Interviewer: The target is HutD protein from Bacillota, possibly just one domain of it: MNMTYEIELIKKHQLQTNRWSGGTTTQLAIYPKDAIYSNEGNFTWRLSSARVEVEESVFTPLPNIQRVLMIIEGELLLQHQGHHKSILKPFDQDRFSGSWTTKSVGF

The starting nanobody, numbered sequentially along its chain, is: QVQLVESGGGLVQSGDSLRLSCTASGRRSSFYVMGWYRQAPGKRRELVADITSDGSIRYADSVKGRFTISRDNTKDTVYLQMNSLKPEDTAVYYCNANENQPDGAYWGKGTQVTVSS

The two are predicted to dock like this:
Amino acid sequence: MNMTYEIELIKKHQLQTNRWSGGTTTQLAIYPKDAIYSNEGNFTWRLSSARVEVEESVFTPLPNIQRVLMIIEGELLLQHQGHHKSILKPFDQDRFSGSWTTKSVGF
Amino acid sequence: QVQLVESGGGLVQSGDSLRLSCTASGRRSSFYVMGWYRQAPGKRRELVADITSDGSIRYADSVKGRFTISRDNTKDTVYLQMNSLKPEDTAVYYCNANENQPDGAYWGKGTQVTVSS
């Protein structure tokens, strides 16, 4: 089966940033491009960036989604209940299931 | 489970006013941020206004001075008063509510606002 591809250019001024009690989250891209992000919505993959201004956060569960988190600034301890812990420095990555109970602690 | 229900959309003429409301239902105690986004055909969804539980407000530049957001925390309800409506305000308006988590966003199904000249 031959696959074609499409290129989607998304400029900075097109980005959507949501506020929450501990910071902001900017959606950078979502596929399909018409998908609406929600805990119950259908999407194949999503890229987001968060500015976290609190020391601790509990991640929203995303059943059936695999996650990769990379820290850009600061240091972070990720705690995946019943699984593993990761101490992340800038540009370190951690892979985990969205179905896990995950907590972050900033340094 | 959380549901956001919008009401108040419709067809109006340029210069008219319209008031949107959105009520959150479910067993959540409160939302830190509630607000409104809109999406016109062929465009990406954009912020219109949001408001925090402690009263901090954002407006898109295109609606400042014409739209007013408010909320009633006791009813988990957010309102958007839209005055001096223009054809460019035509869009589906979506209610949004955010909790205390980076990806904890909820969205309504949207209400159509159409402004004719």

Designer: All structures and binding effects here come from computer predictions, not laboratory measurements.

Interviewer: The first variant changes the binder's Tyr32 to Ile in CDR1, and Asn98 to Asp and Gly104 to Phe in CDR3. What happens?

Designer: Tyr32 rests against target Trp20 and Ser21, Asn98 hydrogen-bonds to target Arg19's backbone, and Gly104's backbone bonds to target Thr60. The predicted effect is strongly negative. No reliable binding arrangement emerges, and any of the mutations could be responsible.

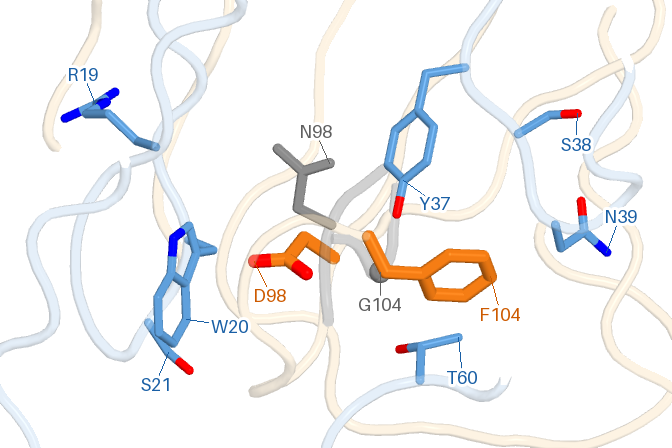
Asn98 to Asp and Gly104 to Phe near target Arg19 and Thr60, with old side chains gray, new ones orange and target residues blue. Here and below, any dashes link polar atoms that lie close in one sampled model; the text goes by what most predictions agree on, which may be fewer bonds.

Interviewer: What about Ile51 to Leu in CDR2, with Asn100 to Leu in CDR3?

Designer: Ile51 only grazes target Arg19, and Asn100 brushes target Trp20 and Ser21. The pair is predicted to be tolerated, with no real change. Both leucines remain peripheral, which probably explains it, so the starting design stays the current lead.

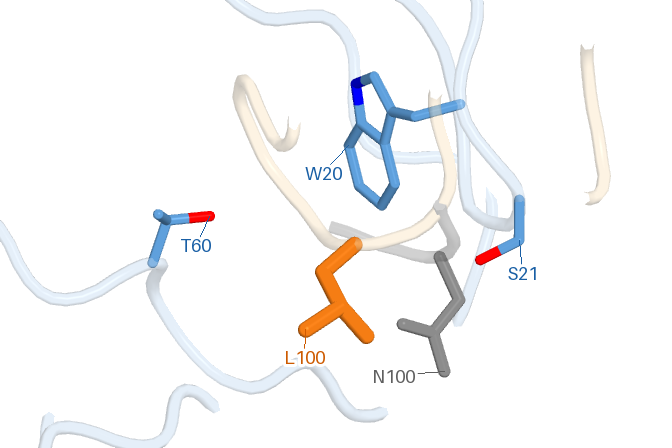
Asn100 to Leu beside target Trp20 and Ser21.

Interviewer: And Asp50 to Glu in CDR2, with Tyr106 to Phe in CDR3?

Designer: Asp50 forms a salt bridge with target Arg19, while Tyr106 hardly reaches target Asn39. This variant ranks worse, and its placement is uncertain. Glutamate keeps the charge but may be too long, although the lost tyrosine hydroxyl could also matter.

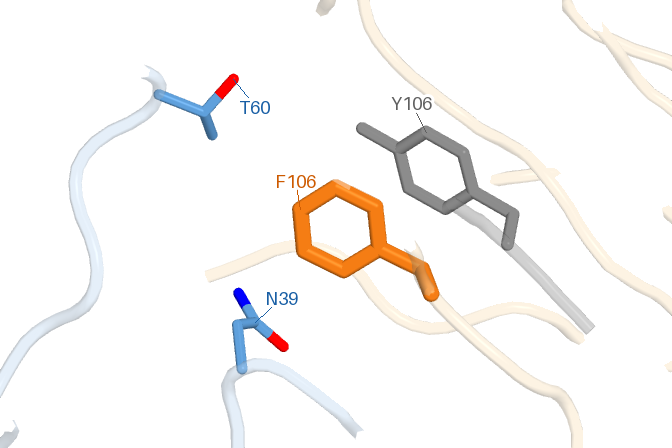
Tyr106 to Phe near target Asn39 and Thr60.

Interviewer: Suppose we change Asp50 to Ser and Ser56 to Tyr, both in CDR2?

Designer: Both hold target Arg19, Asp50 by charge and Ser56 through backbone and side-chain hydrogen bonds. Predicted affinity decreases sharply, with no dependable docking. Losing the arginine's negative partner is a plausible cause.

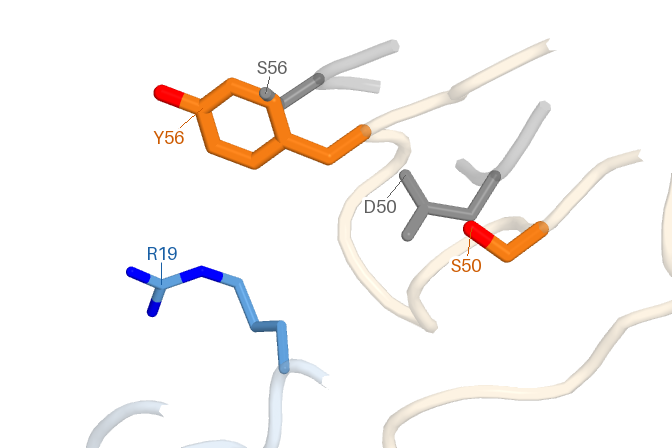
Asp50 to Ser and Ser56 to Tyr around target Arg19.

Interviewer: How about Tyr32 to Gly, Asn98 to Leu and Gly104 to Lys?

Designer: The originals contact target Trp20 and Ser21, Arg19's backbone, and Thr60, respectively. The combination is predicted to be severely damaging. Its position on the target is unresolved, but removing an aromatic ring and a hydrogen-bonding amide together may cost too much.

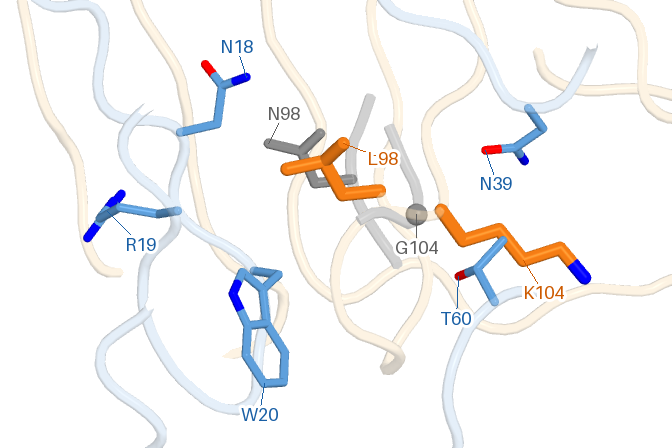
Asn98 to Leu and Gly104 to Lys near target Arg19 and Thr60.

Interviewer: What do Asp50 to Pro and Tyr106 to Phe do?

Designer: They replace target Arg19's salt-bridge partner and a marginal neighbour of target Asn39. The variant ranks far worse and finds no convincing fit. Since the same Phe106 did less harm alongside glutamate, I suspect the proline, which lacks charge and can distort a strand.

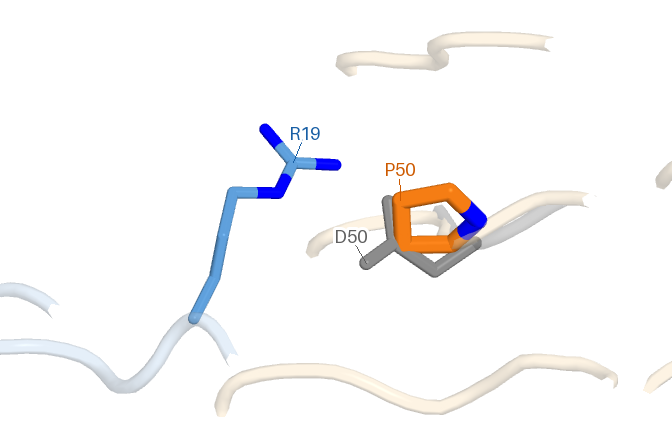
Asp50 to Pro beside target Arg19, with the variant overlaid on the earlier design's pose.

Interviewer: And Tyr32 to Asn, with Gln101 to Leu in CDR3?

Designer: Tyr32 covers target Trp20 and Ser21, and Gln101 hydrogen-bonds to target Thr60. The predicted effect is very negative, leaving no trustworthy complex. Every variant lacking the ring at 32 has fared badly so far, though always with other mutations.

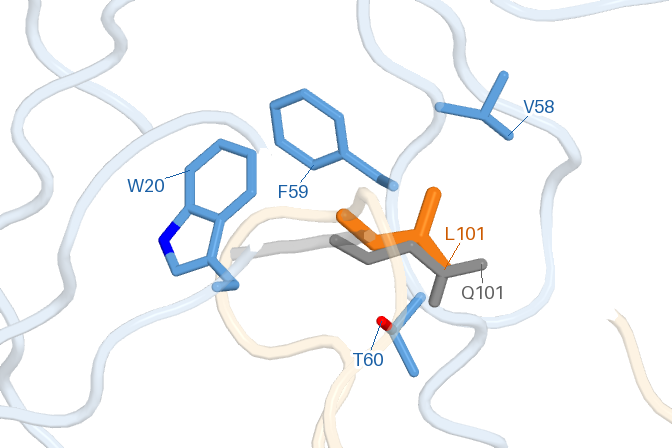
Gln101 to Leu near target Val58 and Thr60.

Interviewer: Within CDR3, what about Asn100 to Lys, Gln101 to Arg and Gly104 to Asp?

Designer: Asn100 skims target Trp20 and Ser21, while Gln101 and Gly104 bond to target Thr60. Predicted affinity increases, making this the current lead. Arg101 lies against target Val58 and Thr60, Asp104 adds a side-chain bond to Thr60, and Lys100 stays peripheral. The binder's Glu99 and Ala105 also gain backbone bonds to target Ser21 and Asn39, respectively. The whole loop may sit better, but no single mutation can take the credit.

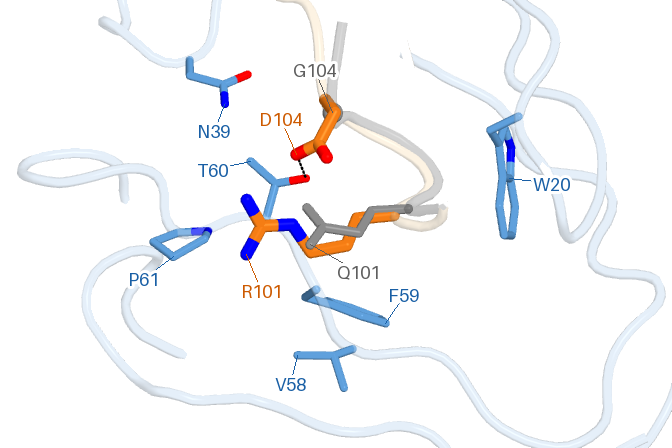
Gln101 to Arg and Gly104 to Asp near target Val58 and Thr60.

Interviewer: From there, what about Arg58 to Tyr in CDR2 and Pro102 to Asn in CDR3?

Designer: The binder's Arg58 bonds to target Thr17's backbone and lies against target Arg19 despite their like charges. Pro102 meets target Trp20, and its backbone bonds to target Thr25. This is predicted to be highly damaging, with no settled binding mode. Losing either the arginine's bond or the proline's nonpolar surface could explain it.

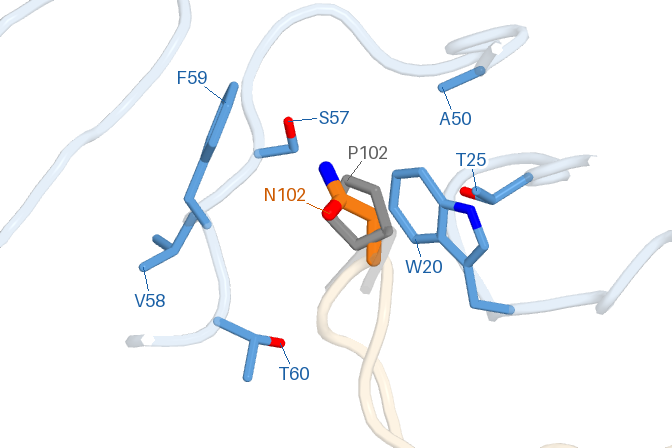
Pro102 to Asn near target Trp20, Thr25 and Phe59.

Interviewer: And Val33 to Ala in CDR1, with Ala105 to Thr in CDR3?

Designer: Val33 presses on target Arg19. Ala105 touches target Tyr37 and bonds through its backbone to target Asn39. The pair is predicted to be advantageous and becomes the current lead. Ala33 largely withdraws from Arg19, perhaps making room for the binder's Tyr32, which now reaches it. Thr105 stays against target Tyr37. CDR3 trades several backbone bonds and loses Asp103's salt bridge to target Arg67, so the contacts don't fully explain the gain.

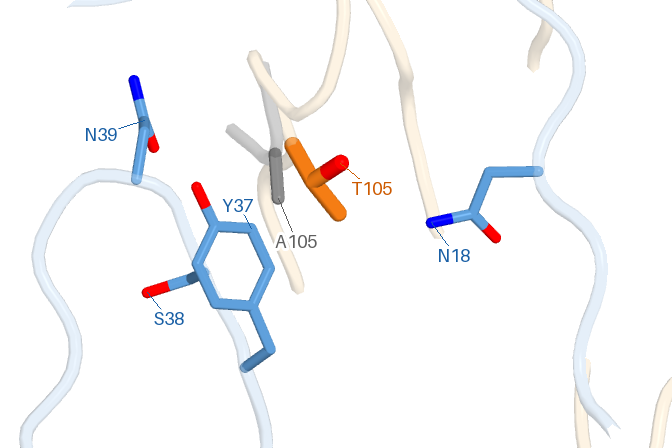
Ala105 to Thr beside target Tyr37 and Asn39.

Interviewer: What happens with Tyr32 to Trp and Lys100 to Ile?

Designer: Tyr32 now spans target Arg19, Trp20 and Ser21, and Lys100's backbone bonds to that serine. Predicted affinity decreases. Ile100 keeps the bond, while Trp32 gains one to target Trp20's backbone but leaves Arg19. The larger ring may fit less well, or the lysine's charge may be missed.

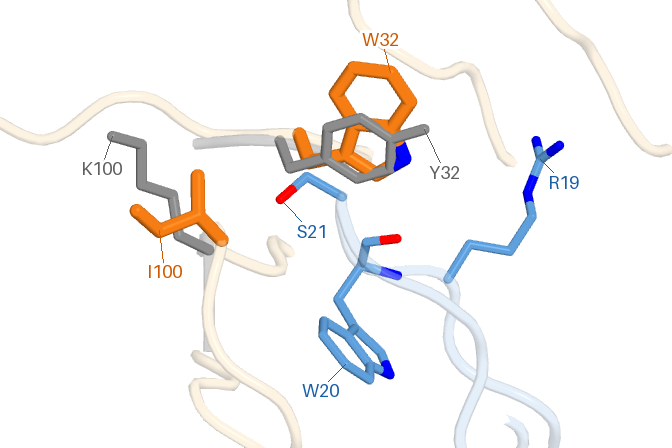
Tyr32 to Trp and Lys100 to Ile around target Arg19, Trp20 and Ser21.

Interviewer: How about Arg101 to Phe, Asp104 to Gly and Thr105 to Ser?

Designer: Arg101 rests on target Val58 and Thr60. In this lead, Asp104 bonds to target Asn39 and touches Thr60, and Thr105 meets target Tyr37. The variant ranks worse. Gly104 and Ser105 make backbone bonds to target Thr60 and Asn39, respectively, but Phe101 makes only glancing contact, which may outweigh them.

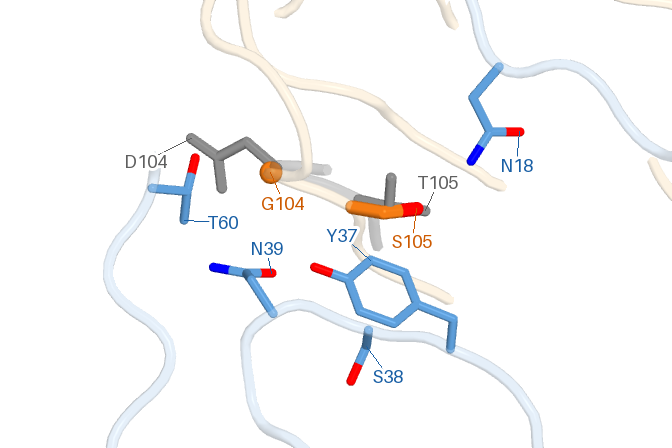
Asp104 to Gly and Thr105 to Ser near target Tyr37, Asn39 and Thr60.

Interviewer: And Asp50 to Tyr with Tyr106 to Pro?

Designer: Asp50 still pairs with target Arg19, and Tyr106 sits at the fringe of target Asn39. The predicted effect is heavily negative, with no credible pose. That fits a need for aspartate at 50, though proline could also disturb CDR3.

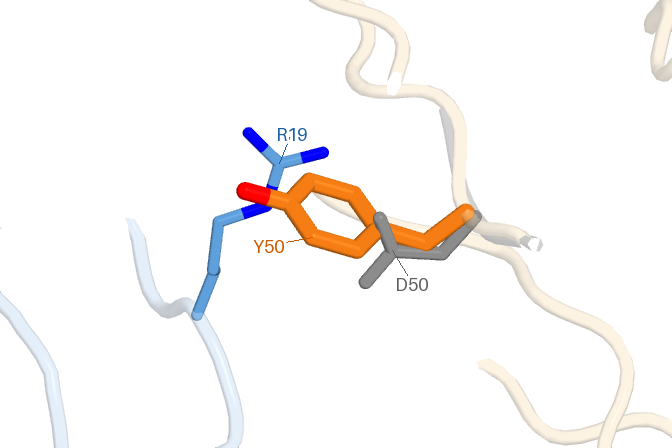
Asp50 to Tyr beside target Arg19, with the variant overlaid on the earlier design's pose.

Interviewer: What about Glu99 to Ile and Asp104 to Ser?

Designer: Glu99 lightly touches target Trp20 and Ser21, while Asp104 contacts target Asn39 and Thr60. The pair is predicted to be damaging. Ser104 bonds to Thr60, but the Asn39 bond goes and the binder's Arg101 slips off Thr60. Ile99 finds little to touch, so it may leave a greasy side chain exposed.

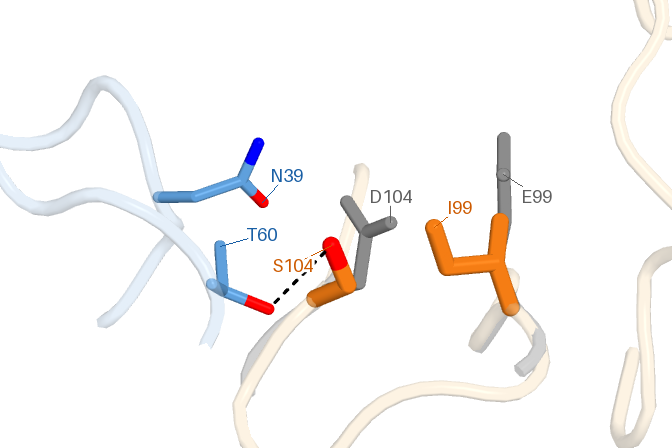
Glu99 to Ile and Asp104 to Ser, shown with target Asn39 and Thr60.

Interviewer: Suppose Ser56 to Tyr is paired with Asp104 to Gly?

Designer: Ser56 hydrogen-bonds to target Arg19, and Asp104 sits between target Asn39 and Thr60. The predicted effect is positive, giving a new current lead. Tyr56 keeps only the backbone bond to Arg19, and Gly104's backbone bonds to Thr60. The binder's Arg101 leaves Thr60, but Lys100 draws closer to target Ser21 and Pro102 reaches target Phe59. Glycine's flexibility may let the loop settle. Both mutations appeared in poorer variants, suggesting that their companions caused those losses.

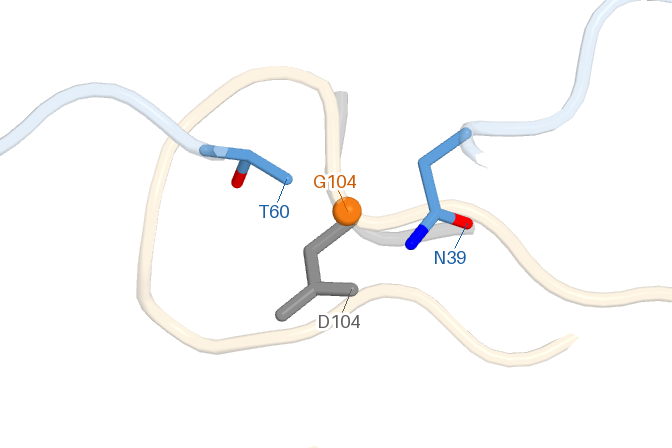
Asp104 to Gly near target Asn39 and Thr60.

Interviewer: And Ile57 to Thr in CDR2, with Pro102 to Val?

Designer: Ile57 scarcely meets target Arg19. Pro102 nestles against target Trp20 and Phe59, with a backbone bond to Thr60. Predicted affinity is essentially unchanged, so the current lead stands. Thr57 stays marginal, while Val102 keeps proline's contacts and adds backbone pairing with target Val58 and Thr60. A small nonpolar side chain seems sufficient here.

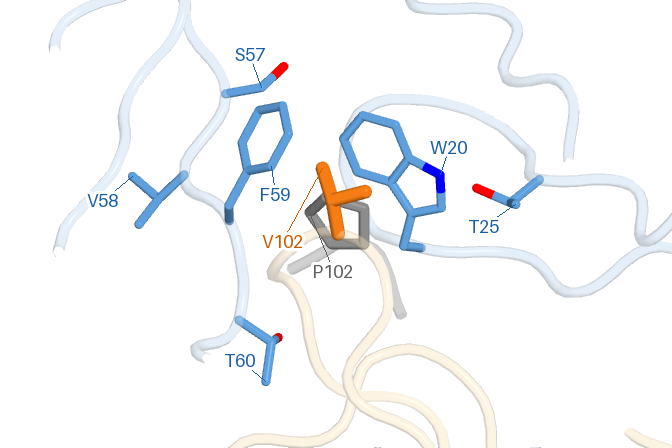
Pro102 to Val among target Trp20, Val58, Phe59 and Thr60.

Interviewer: What about Arg58 to Gln with Thr105 to Tyr?

Designer: The binder's Arg58 bonds to target Thr17's backbone and leans on Arg19. Thr105 touches target Tyr37 and pairs backbones with Asn39. This ranks much worse. Gln58 removes the like-charge pairing but loses the Thr17 bond. Tyr105 reaches target Asn18 and Arg46 but gives up the Asn39 pairing, and the binder's Asp103 no longer rests on target Tyr37. The bulky ring may displace the loop, though either mutation could be responsible.

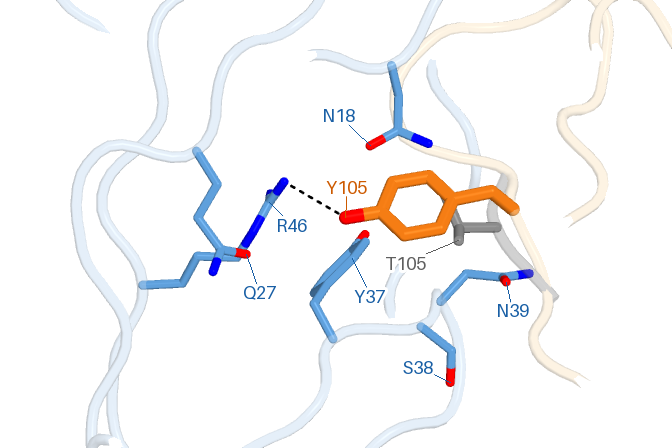
Thr105 to Tyr among target Asn18, Tyr37, Asn39 and Arg46.

Interviewer: Which design comes out best overall?

Designer: The one carrying Val33 to Ala, Ser56 to Tyr, Asn100 to Lys, Gln101 to Arg and Ala105 to Thr, with glycine restored at 104. It ranks far better than the start, and its predicted interface is moderately confident: QVQLVESGGGLVQSGDSLRLSCTASGRRSSFYAMGWYRQAPGKRRELVADITSDGYIRYADSVKGRFTISRDNTKDTVYLQMNSLKPEDTAVYYCNANEKRPDGTYWGKGTQVTVSS

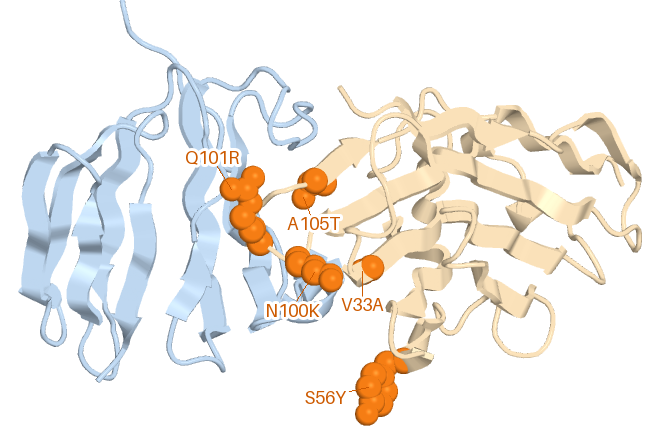
The whole final complex, with the target pale blue, the binder pale orange and side chains that differ from the start as orange spheres.

Interviewer: So what does this target want from a binder?

Designer: The predictions favor surrounding target Arg19 with the binder's Asp50 for charge, Tyr32 for aromatic packing that extends to Trp20 and Ser21, and Arg58, which also bonds to target Thr17's backbone.

In CDR3, they favor arginine at 101 against target Val58, proline or valine at 102 against target Trp20 and Phe59, flexible glycine at 104 by target Thr60, and compact threonine at 105 on target Tyr37. Several contacts are retained but never varied: the binder's Asp103 pairs with target Arg46 and Arg67, framework Arg44 pairs with target Glu8, and framework Trp107 rests on target Ile36.

They argue against replacing the binder's Asp50, Tyr32 or Arg58, or adding bulk at 104 or 105. Since the mutations always come in groups, each of these preferences is an inference.